# Fitting a minibinder to a DUF771 domain-containing protein

This site on a DUF771 domain-containing protein posed a mixed chemical problem. It presented a strand edge with backbone groups available for hydrogen bonding, a helix bearing aromatic and small aliphatic side chains, and acidic and basic residues close together. Covering such a surface displaces water, which is favorable over nonpolar groups but costly for any polar group left without a partner.

Target sequence: MPSFKVIEDESNYLVFTPEQFEAAVERARSYLEGQRWKVKDCIERLNGYRRSDFVNYVLIPKRDELERIGALLQWHDADHRDYLFKATTMSKWLDDNLDQITKGGWR

Starting minibinder, 89 residues: SRKYLFDMKNPVFIEVKEDGEKVEMNPENEDEERAQLYLILDSLKEIYKKKPSEQLREVIEALEEAIETLEKSAIKKAKKLVKEWAESQ

The predicted pose of the binder on its target:
Amino acid sequence: MPSFKVIEDESNYLVFTPEQFEAAVERARSYLEGQRWKVKDCIERLNGYRRSDFVNYVLIPKRDELERIGALLQWHDADHRDYLFKATTMSKWLDDNLDQITKGGWR
Amino acid sequence: SRKYLFDMKNPVFIEVKEDGEKVEMNPENEDEERAQLYLILDSLKEIYKKKPSEQLREVIEALEEAIETLEKSAIKKAKKLVKEWAESQ
């Protein structure tokens, strides 16, 4: 008698097409739509970055750019308790500028 | 043809390439990690519609928490609960 092979139970798997996978990626990207980020959210993208360094060497030097592209929604000042960012735009900007930010920003 | 699997009893995504080669996947970023959790969640919600249970409801809630926070502990808990549910089937 040939050896009996144990057939792996295929009910162990959830199965997805490439189209389903790509749709899930797009849904995940849109998760950030409408969300507002604080500085802490930005820093979580930037492993090991100090908050004061982020403000001094990223936000202050690039304020005009961040406001122009719509990433920066609110500056921390006498009338506003915190910085606010548009999550989708800021996330993309951080990714696009990650190399310079990691090197210490714009000093 | 290409497809993706999630092994519920060893919680990991697997890419099946056109030649049949299977490669375990690690998400490269938060969007991919959230996407993987969405795929699991949607599948289990479809199962829940056909065969509801309190255990499966708890799994779904843990996945929703993991998607919202992306905390490592929440993701690990959700995957553990998926495994436990799958093993009880």
């Amino acid at each position: 008698m040939p050896s009996f092979k144990v057939i792996e139970d295929e009910s162990n798997y959830l199965v997805f097409t490439p189209e389903q996978f790509e749709a899930a990626v797009e849904r995940a990207r849109s998760y950030l739509e409408g969300q507002r980020w604080k500085v802490k959210d930005c820093i979580e993208r930037l492993n090991g970055y100090r908050r004061s360094d982020f403000v001094n060497y990223v936000l202050i030097p690039k304020r005009d750019e961040l406001e122009r592209i719509g990433a920066l929604l609110q500056w921390h000042d006498a009338d506003h308790r915190d910085y606010l960012f548009k999550a989708t735009t800021m996330s993309k900007w951080l990714d696009d500028n990650l190399d310079q930010i990691t090197k210490g920003g714009w000093r | 043809s290409r497809k993706y699997l999630f092994d519920m009893k060893n919680p990991v995504f697997i890419e099946v390439k056109e030649d049949g080669e299977k490669v375990e996947m690690n998400p490269e970023n938060e969007d991919e990690e959230r996407a993987q959790l969405y795929l699991i969640l949607d599948s289990l919600k479809e199962i829940y519609k056909k065969k509801p249970s309190e255990q499966l409801r708890e799994v779904i809630e843990a996945l929703e928490e993991a998607i919202e926070t992306l905390e490592k502990s929440a993701i690990k808990k959700a995957k553990k609960l998926v495994k436990e549910w799958a093993e009880s089937q």

All structures and outcomes here were computed, and none was checked by experiment.

In the starting model, the binder's first strand paired with the target's strand, with backbone hydrogen bonds running from binder Tyr4, Phe6 and Met8 to target Phe16, Leu14 and Asn12, respectively. Binder helix 1 lay against the target helix carrying Phe21, Ala24 and Ala28. A script chose the substitutions, and each step was compared with the baseline, meaning the best design up to that point.

## The paired strand and the helix face

Step 1 combined M25Y and I40D. Binder Met25 had rested against target Phe21, while Ile40 had only grazed the target's Leu14 and Phe16. Predicted binding was sharply reduced, and the starting design remained the baseline. The variant could not be placed reliably on the target. A carboxylate in nonpolar surroundings was a plausible cause, although the bulkier tyrosine could also have contributed.

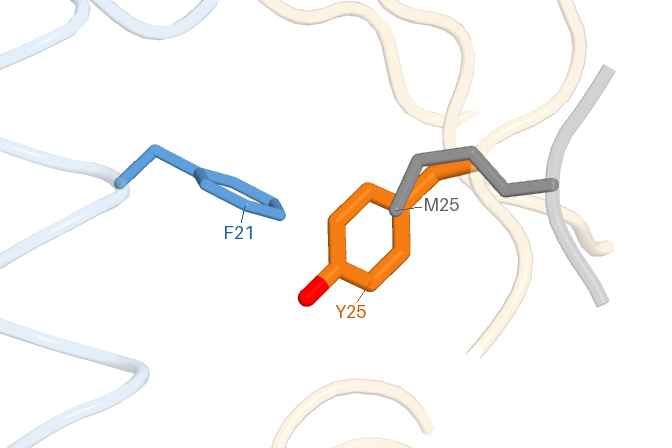
M25Y beside target Phe21, with the old side chain in gray, the new one in orange and the target in blue. Each close-up shows one of several predicted models, with close polar atoms joined by dashes; the text goes by what most predictions agree on, which may be fewer bonds.

Step 2 made Y38L and S73D. The binder's Tyr38 had lain against target Arg27 and Ala28, and its Ser73 had no lasting contact. Predicted binding was unchanged, so neither substitution was kept. Leucine reached the same partners as tyrosine, and binder Ile67 picked up target Tyr31, suggesting that position 38 did not require an aromatic ring.

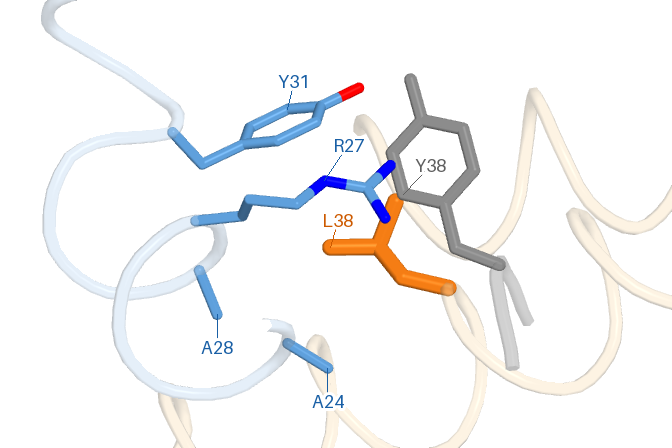
Y38L with target Ala24, Arg27, Ala28 and Tyr31.

In step 3, R2H replaced an arginine that skimmed target Pro18, and F13E replaced a ring that sat against target Phe16. The modelled interaction became far weaker, and the pair was discarded. No dependable bound arrangement emerged. Putting a charge where two aromatic side chains had met seemed the likelier problem, but the substitutions were not separated.

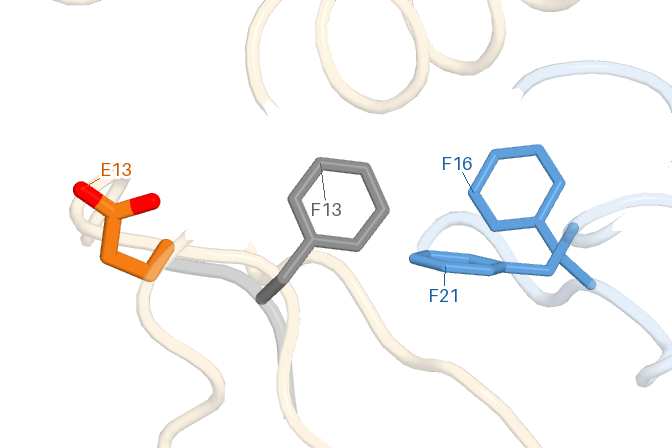
F13E near target Phe16 and Phe21, with the variant laid onto the earlier design's pose.

Step 4 paired Y4F with A35Y. Binder Tyr4 had covered target Pro18 and Phe21, and Ala35 had nestled against the target's Ala24 and Val25. This variant underperformed in silico and was dropped. Binder Phe4 preserved both the packing and the backbone bond to target Phe16. The new Tyr35 met target Phe21 and Val25, while binder Asp31 and Leu39 lost target Arg29 and Gln20, respectively. The larger residue at 35 probably kept the helices from seating closely.

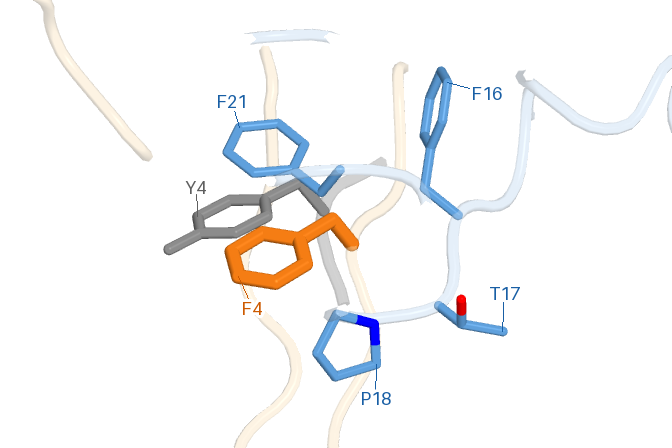
Y4F with target Phe16, Pro18 and Phe21, the old binder laid onto the new pose.

Step 5 tried Y38L with E68Q, replacing the tyrosine on target Arg27 and Ala28 and a glutamate that brushed target Tyr31. The predicted effect was neutral, and the baseline stood. Binder Leu38 again kept the tyrosine's partners, Ile67 again reached target Tyr31, and Gln68 only grazed target Arg36. Removing the charge at 68 apparently created no useful interaction.

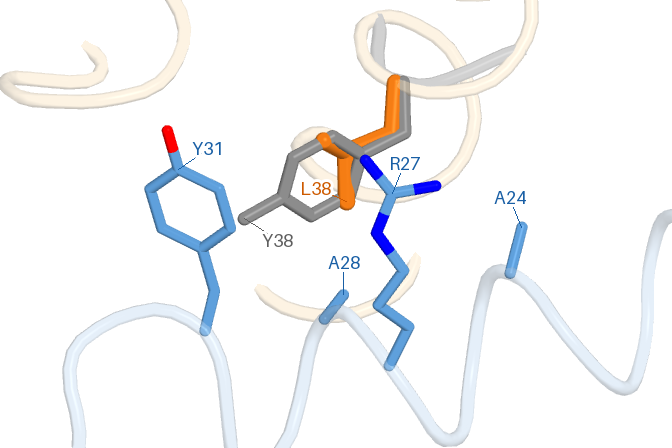
Y38L among target Ala24, Arg27, Ala28 and Tyr31, the old binder laid onto the new pose.

## The helices and their polar surroundings

Step 6 introduced F6Y and E68R. Binder Phe6 had engaged target Leu14 through both backbone and side chain, whereas Glu68 had only its faint contact with target Tyr31. The variant performed about like the baseline in silico and was not retained. Tyrosine maintained the strand contacts. Salt bridges formed from binder Arg68 to target Glu44 and from binder Glu30 to target Arg45, perhaps without repaying the cost of removing water from those charges.

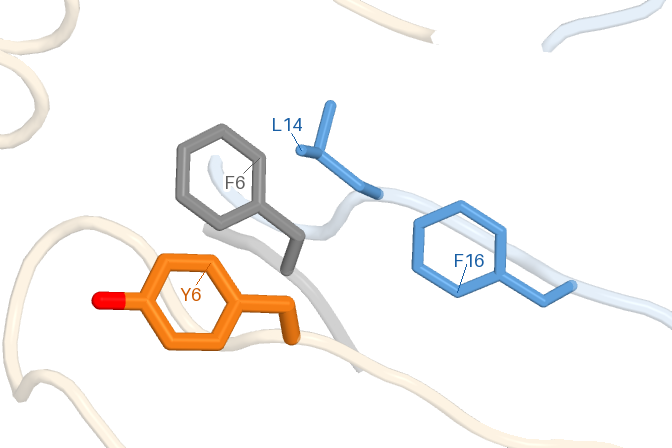
F6Y next to target Leu14 and Phe16.

Step 7 made A35F and E68I, changing the alanine against target Ala24 and Val25 and the glutamate near target Tyr31. The design was predicted to bind more weakly and was set aside. The binder shifted, bringing Phe35 onto target Ala28 and Arg29 and Ile68 onto target Gln35. Binder Arg34 left target Ala28 and Tyr31 for Leu32. As in step 4, a ring at 35 seemed too large for the space that alanine had occupied.

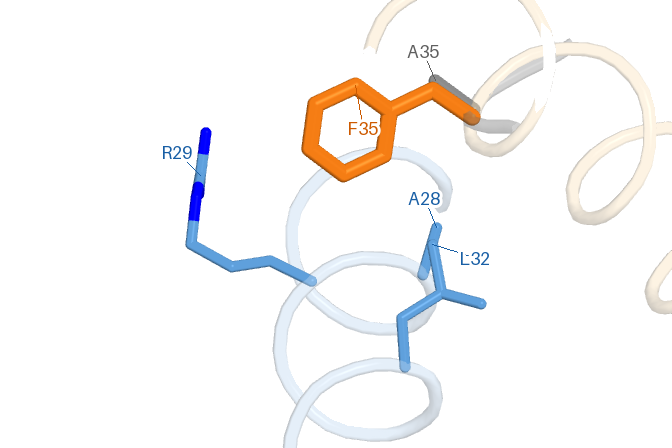
A35F with target Ala28, Arg29 and Leu32, the old binder laid onto the new pose.

Step 8 combined E68K and E71S. Of these binder glutamates, Glu68 had skimmed target Tyr31 and Glu71 had no regular partner. Predicted binding improved, and both substitutions entered the baseline.

Binder Lys68 formed a salt bridge with target Asp41, despite lying near the like-charged target Lys40. Binder Ser71 hydrogen-bonded to the backbone and side chain of target Glu44 and fitted against both Glu44 and Arg45. The bridge from binder Glu30 to target Arg45 also appeared, though it put Glu30 near the target's acidic Asp95. Removing two negative charges probably eased the approach to these carboxylates, with serine small enough to bond at close range. Neither substitution could be credited alone.

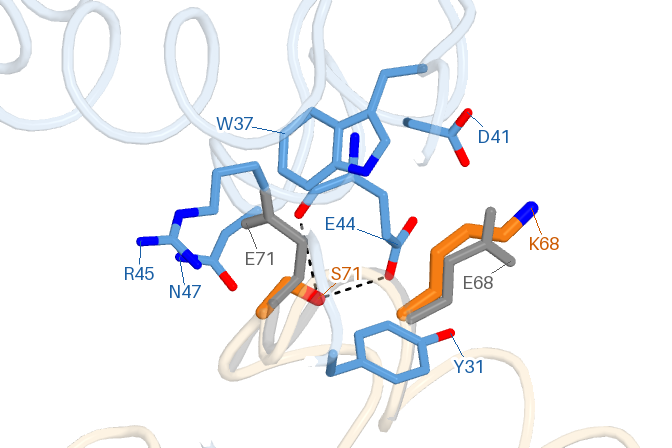
E68K and E71S with target Asp41, Glu44, Arg45 and their neighbors, the old binder laid onto the new pose.

Step 9 applied Y38W and S73D. In the new baseline, binder Tyr38 touched target Arg27, Ala28 and Tyr31, and the Ser73 backbone hydrogen-bonded to target Asn47. The predicted effect was negative, so neither was carried forward. Both replacements kept those contacts, but binder Ser71 lost its packing and side-chain hydrogen bond with target Glu44. An added carboxylate may have unsettled this stretch, which now lay against the target, whereas position 73 had been free in step 2.

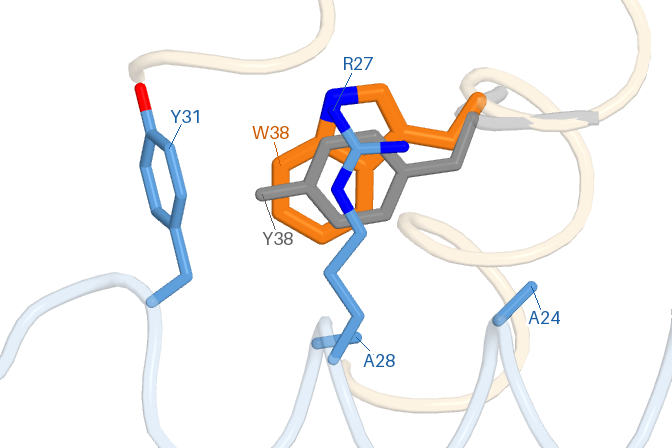
Y38W against target Ala24, Arg27, Ala28 and Tyr31.

Step 10 altered the charges on helix 1 through R34E and D42N. Binder Arg34 had leaned on target Ala28 and Tyr31, and Asp42 had formed a salt bridge with target Arg27. The modelled interaction weakened, leaving the baseline as it was. Target Arg27 now paired with binder Glu34, and in the shifted complex binder Asn42 met target Phe4 and Glu30 lost its bridge to target Arg45. Moving the acid about two turns along the helix may have drawn the binder out of register.

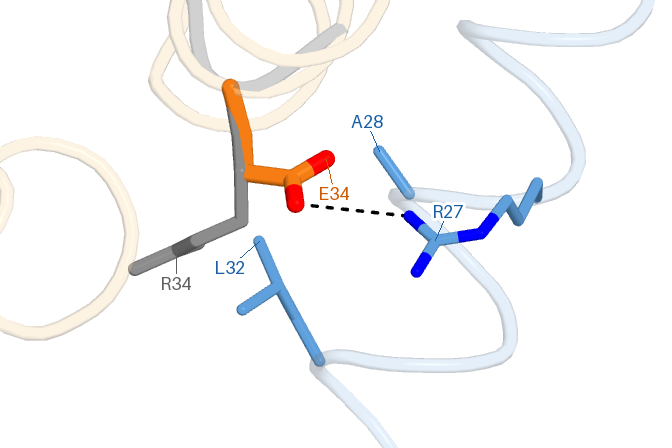
R34E with target Arg27, Ala28 and Leu32, the old binder laid onto the new pose.

## Strand side chains and the flanks of the site

Step 11 changed the first strand with K3M and L5I. Binder Lys3 had lightly touched target Val15, Phe16 and Pro18, while Leu5 had covered target Tyr13 and Val15. There was no appreciable change in predicted binding, and the pair was not adopted. The methionine stayed peripheral, and the isoleucine kept only target Tyr13. These positions seemed tolerant, possibly because strand pairing relies chiefly on the backbone.

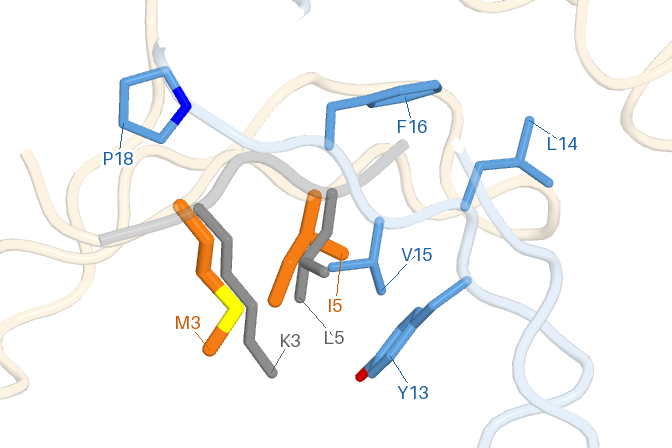
L5I and K3M alongside target Tyr13, Leu14, Val15, Phe16 and Pro18.

In step 12, Q36A shortened a glutamine that grazed target Phe21, and I67R replaced an isoleucine resting on target Tyr31. Predicted binding was reduced, and both were rejected. Neither new residue held a contact with the target. Binder Lys68 also lost its bridge to target Asp41, and Thr69 came away from target Trp37. The isoleucine's nonpolar contact may have helped position helix 2, although a contribution from Q36A remained possible.

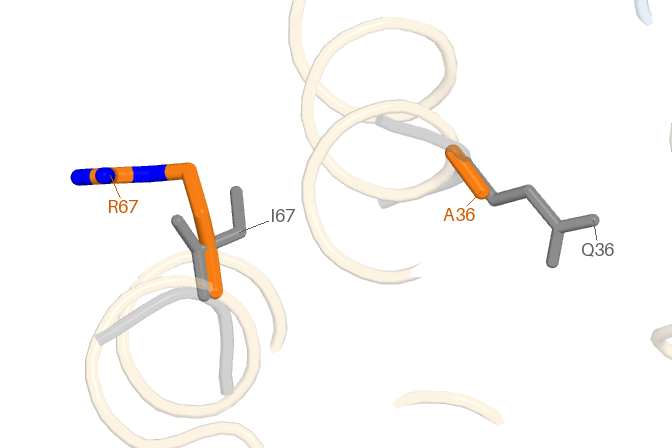
I67R and Q36A, the old binder laid onto the new pose, with no target residue near enough to be drawn.

Step 13 tested Y38W alone, replacing the tyrosine that lay across target Arg27, Ala28 and Tyr31. The modelled interaction was about as strong as before, and tyrosine stayed. Tryptophan kept the same partners, while binder Asp31 and Glu46 gained target Ala28 and Phe4, respectively. Since the larger ring was tolerated by itself, the loss in step 9 probably came from S73D or from the combination.

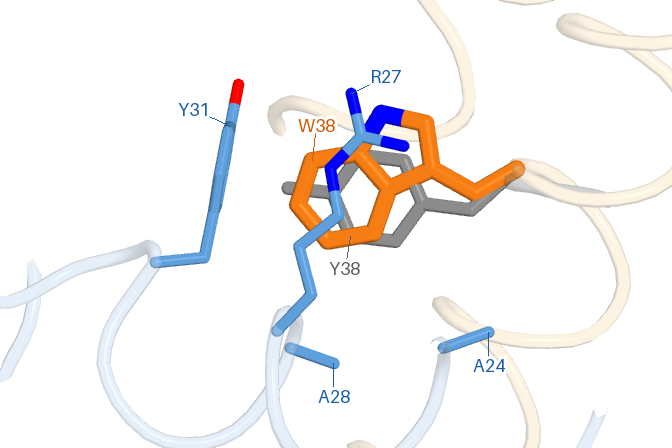
Y38W with target Ala24, Arg27, Ala28 and Tyr31.

Step 14 brought together F13I and A74R. Binder Phe13 had sat against target Phe16, and Ala74 had just reached target Glu44. Predicted binding held level, and the baseline was kept. Isoleucine made no lasting target contact. Binder Arg74 formed a salt bridge with target Glu44, but the one between binder Lys68 and target Asp41 disappeared, so gains and losses may have cancelled. Set beside step 3, this suggested that position 13 tolerated a smaller hydrophobic residue more readily than a charge.

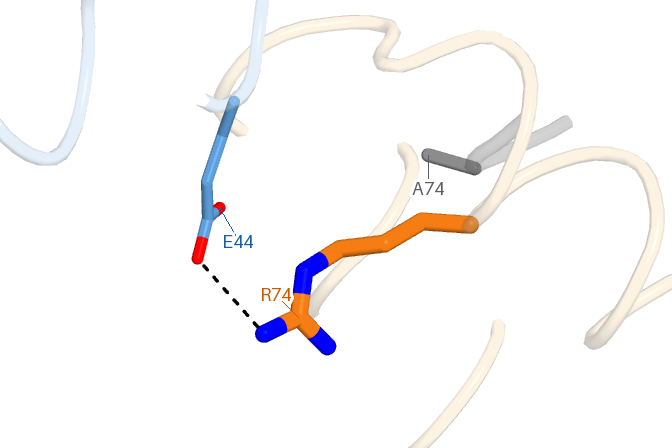
A74R beside target Glu44.

## Along helices 1 and 2

Step 15 made the single substitution E65K, at a binder glutamate with no persistent target contact. The variant was predicted to bind more tightly and became the baseline. Binder Lys65 lay against target Glu44 and formed a salt bridge with it, while Lys68 added packing to its bridge with target Asp41. The gain belonged to this substitution, and it likely came from complementing Glu44 while keeping Asp41 paired, which step 14 had not achieved.

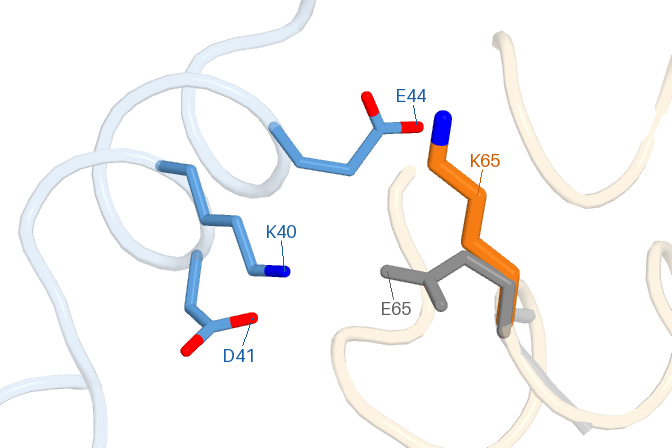
E65K with target Lys40, Asp41 and Glu44.

Step 16 was E32Q, at a binder glutamate that only brushed target Val25. Its predicted effect was negligible, and it was not kept. Glutamine settled against target Phe21, but that added contact evidently counted for little. Removing a negative charge therefore did not seem to help everywhere on the binder.

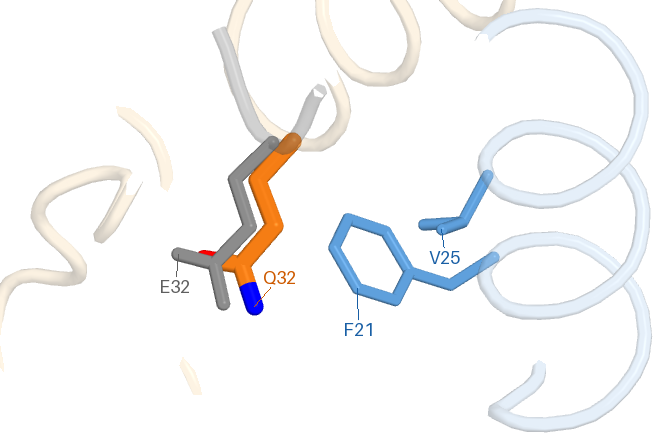
E32Q near target Phe21 and Val25.

Step 17 introduced A35W and Q36F. Binder Ala35 had fitted against target Ala24 and Val25, with Gln36 at the edge of target Phe21. The design underperformed badly in silico and was discarded. Tryptophan retained only target Val25, and phenylalanine found no stable partner. The helix 1 contacts with target Arg29 and Gln20 were lost, as in step 4, along with the bond from binder Ser71 to the target Glu44 backbone. Crowding at 35 fitted all three aromatic replacements, though each had come with a second substitution.

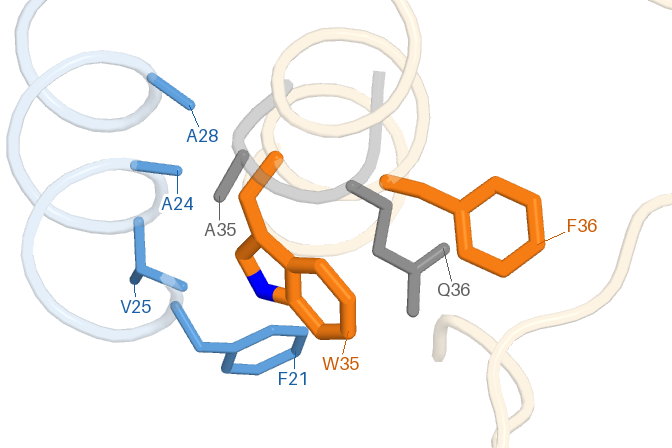
A35W and Q36F with target Phe21, Ala24, Val25 and Ala28.

Step 18 paired R2M with Y38L. Binder Arg2 had skimmed target Pro18, and Tyr38 still touched target Arg27, Ala28 and Tyr31. The modelled interaction grew stronger, and both substitutions joined the baseline. Each new residue kept its predecessor's contacts, and binder Gln36 settled onto target Phe21. So small a difference did not readily explain the gain. Y38L had been part of neutral pairs in steps 2 and 5, so R2M, the changed baseline or their combination with leucine could have mattered.

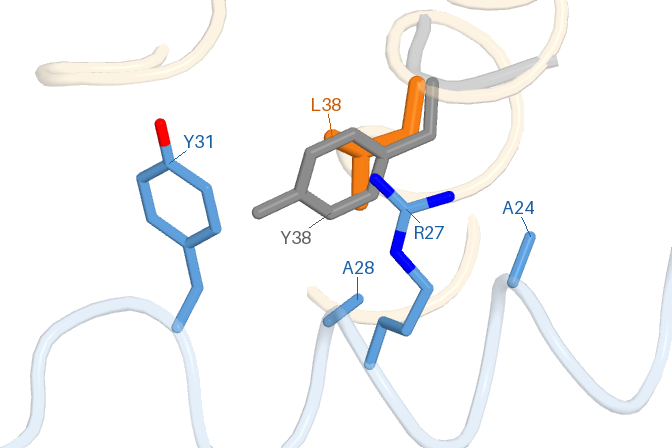
Y38L facing target Ala24, Arg27, Ala28 and Tyr31.

Step 19 made K65M and T69R. Binder Lys65 had bridged to target Glu44. Binder Thr69 had sat among target Trp37, Asp41, Glu44 and Arg45, its backbone hydrogen-bonded to Arg45. Predicted binding fell steeply, and neither substitution was retained. Methionine made no regular contact. Binder Arg69 bridged to target Asp41 and still touched Glu44, but lay near the positive target Lys40, while binder Ser71 lost target Arg45 and the Glu44 backbone. The missing lysine bridge and a long side chain in a snug position probably both contributed.

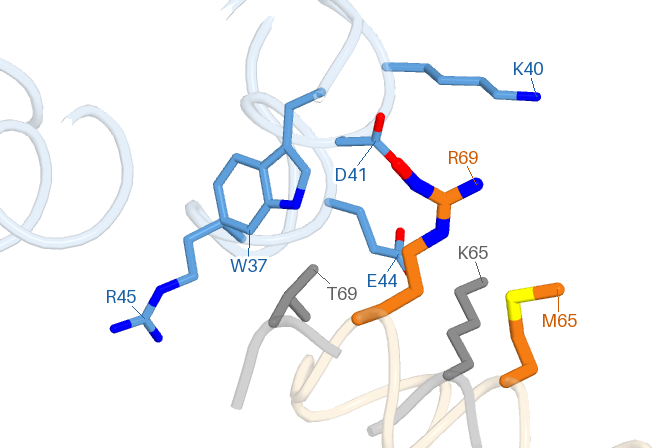
T69R and K65M with target Trp37, Lys40, Asp41, Glu44 and Arg45.

## The whole interface

The best design was the baseline from step 18, carrying R2M, Y38L, E65K, E68K and E71S. It far outperformed the starting design in silico, and its interface was modelled with confidence.

Final sequence: SMKYLFDMKNPVFIEVKEDGEKVEMNPENEDEERAQLLLILDSLKEIYKKKPSEQLREVIEALEKAIKTLSKSAIKKAKKLVKEWAESQ

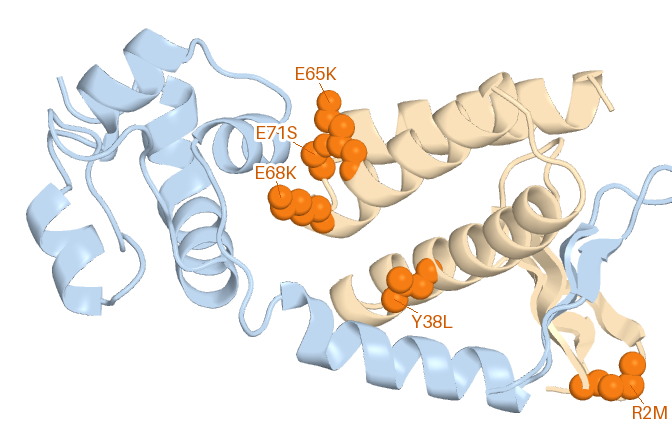
The final complex, with the target in pale blue, the binder in pale orange and side chains that differ from the start as orange spheres.

The predictions favored a binder that paired its backbone at positions 4, 6 and 8 with the target strand and surrounded target Leu14, Phe16 and Phe21 with nonpolar side chains, including binder Phe6, Phe13, Met25 and Leu39. On helix 1, they favored a small residue at 35 and retention of Arg34 together with Asp42, the partner of target Arg27. Position 38 accepted leucine, tyrosine or tryptophan.

Around target Asp41 and Glu44, the favored binder had lysines at 65 and 68, nonpolar Ile67 against target Tyr31, and compact polar residues at 69 and 71. Placement seemed to matter, since variants with arginine bridges from 68 or 74 brought no net predicted gain. With the caution that these came from paired substitutions, the predictions argued against aromatic bulk at binder position 35, acids at the hydrophobic positions 13 and 40, arginine at 67 or 69, and an acid at 73 once that residue lay against the target.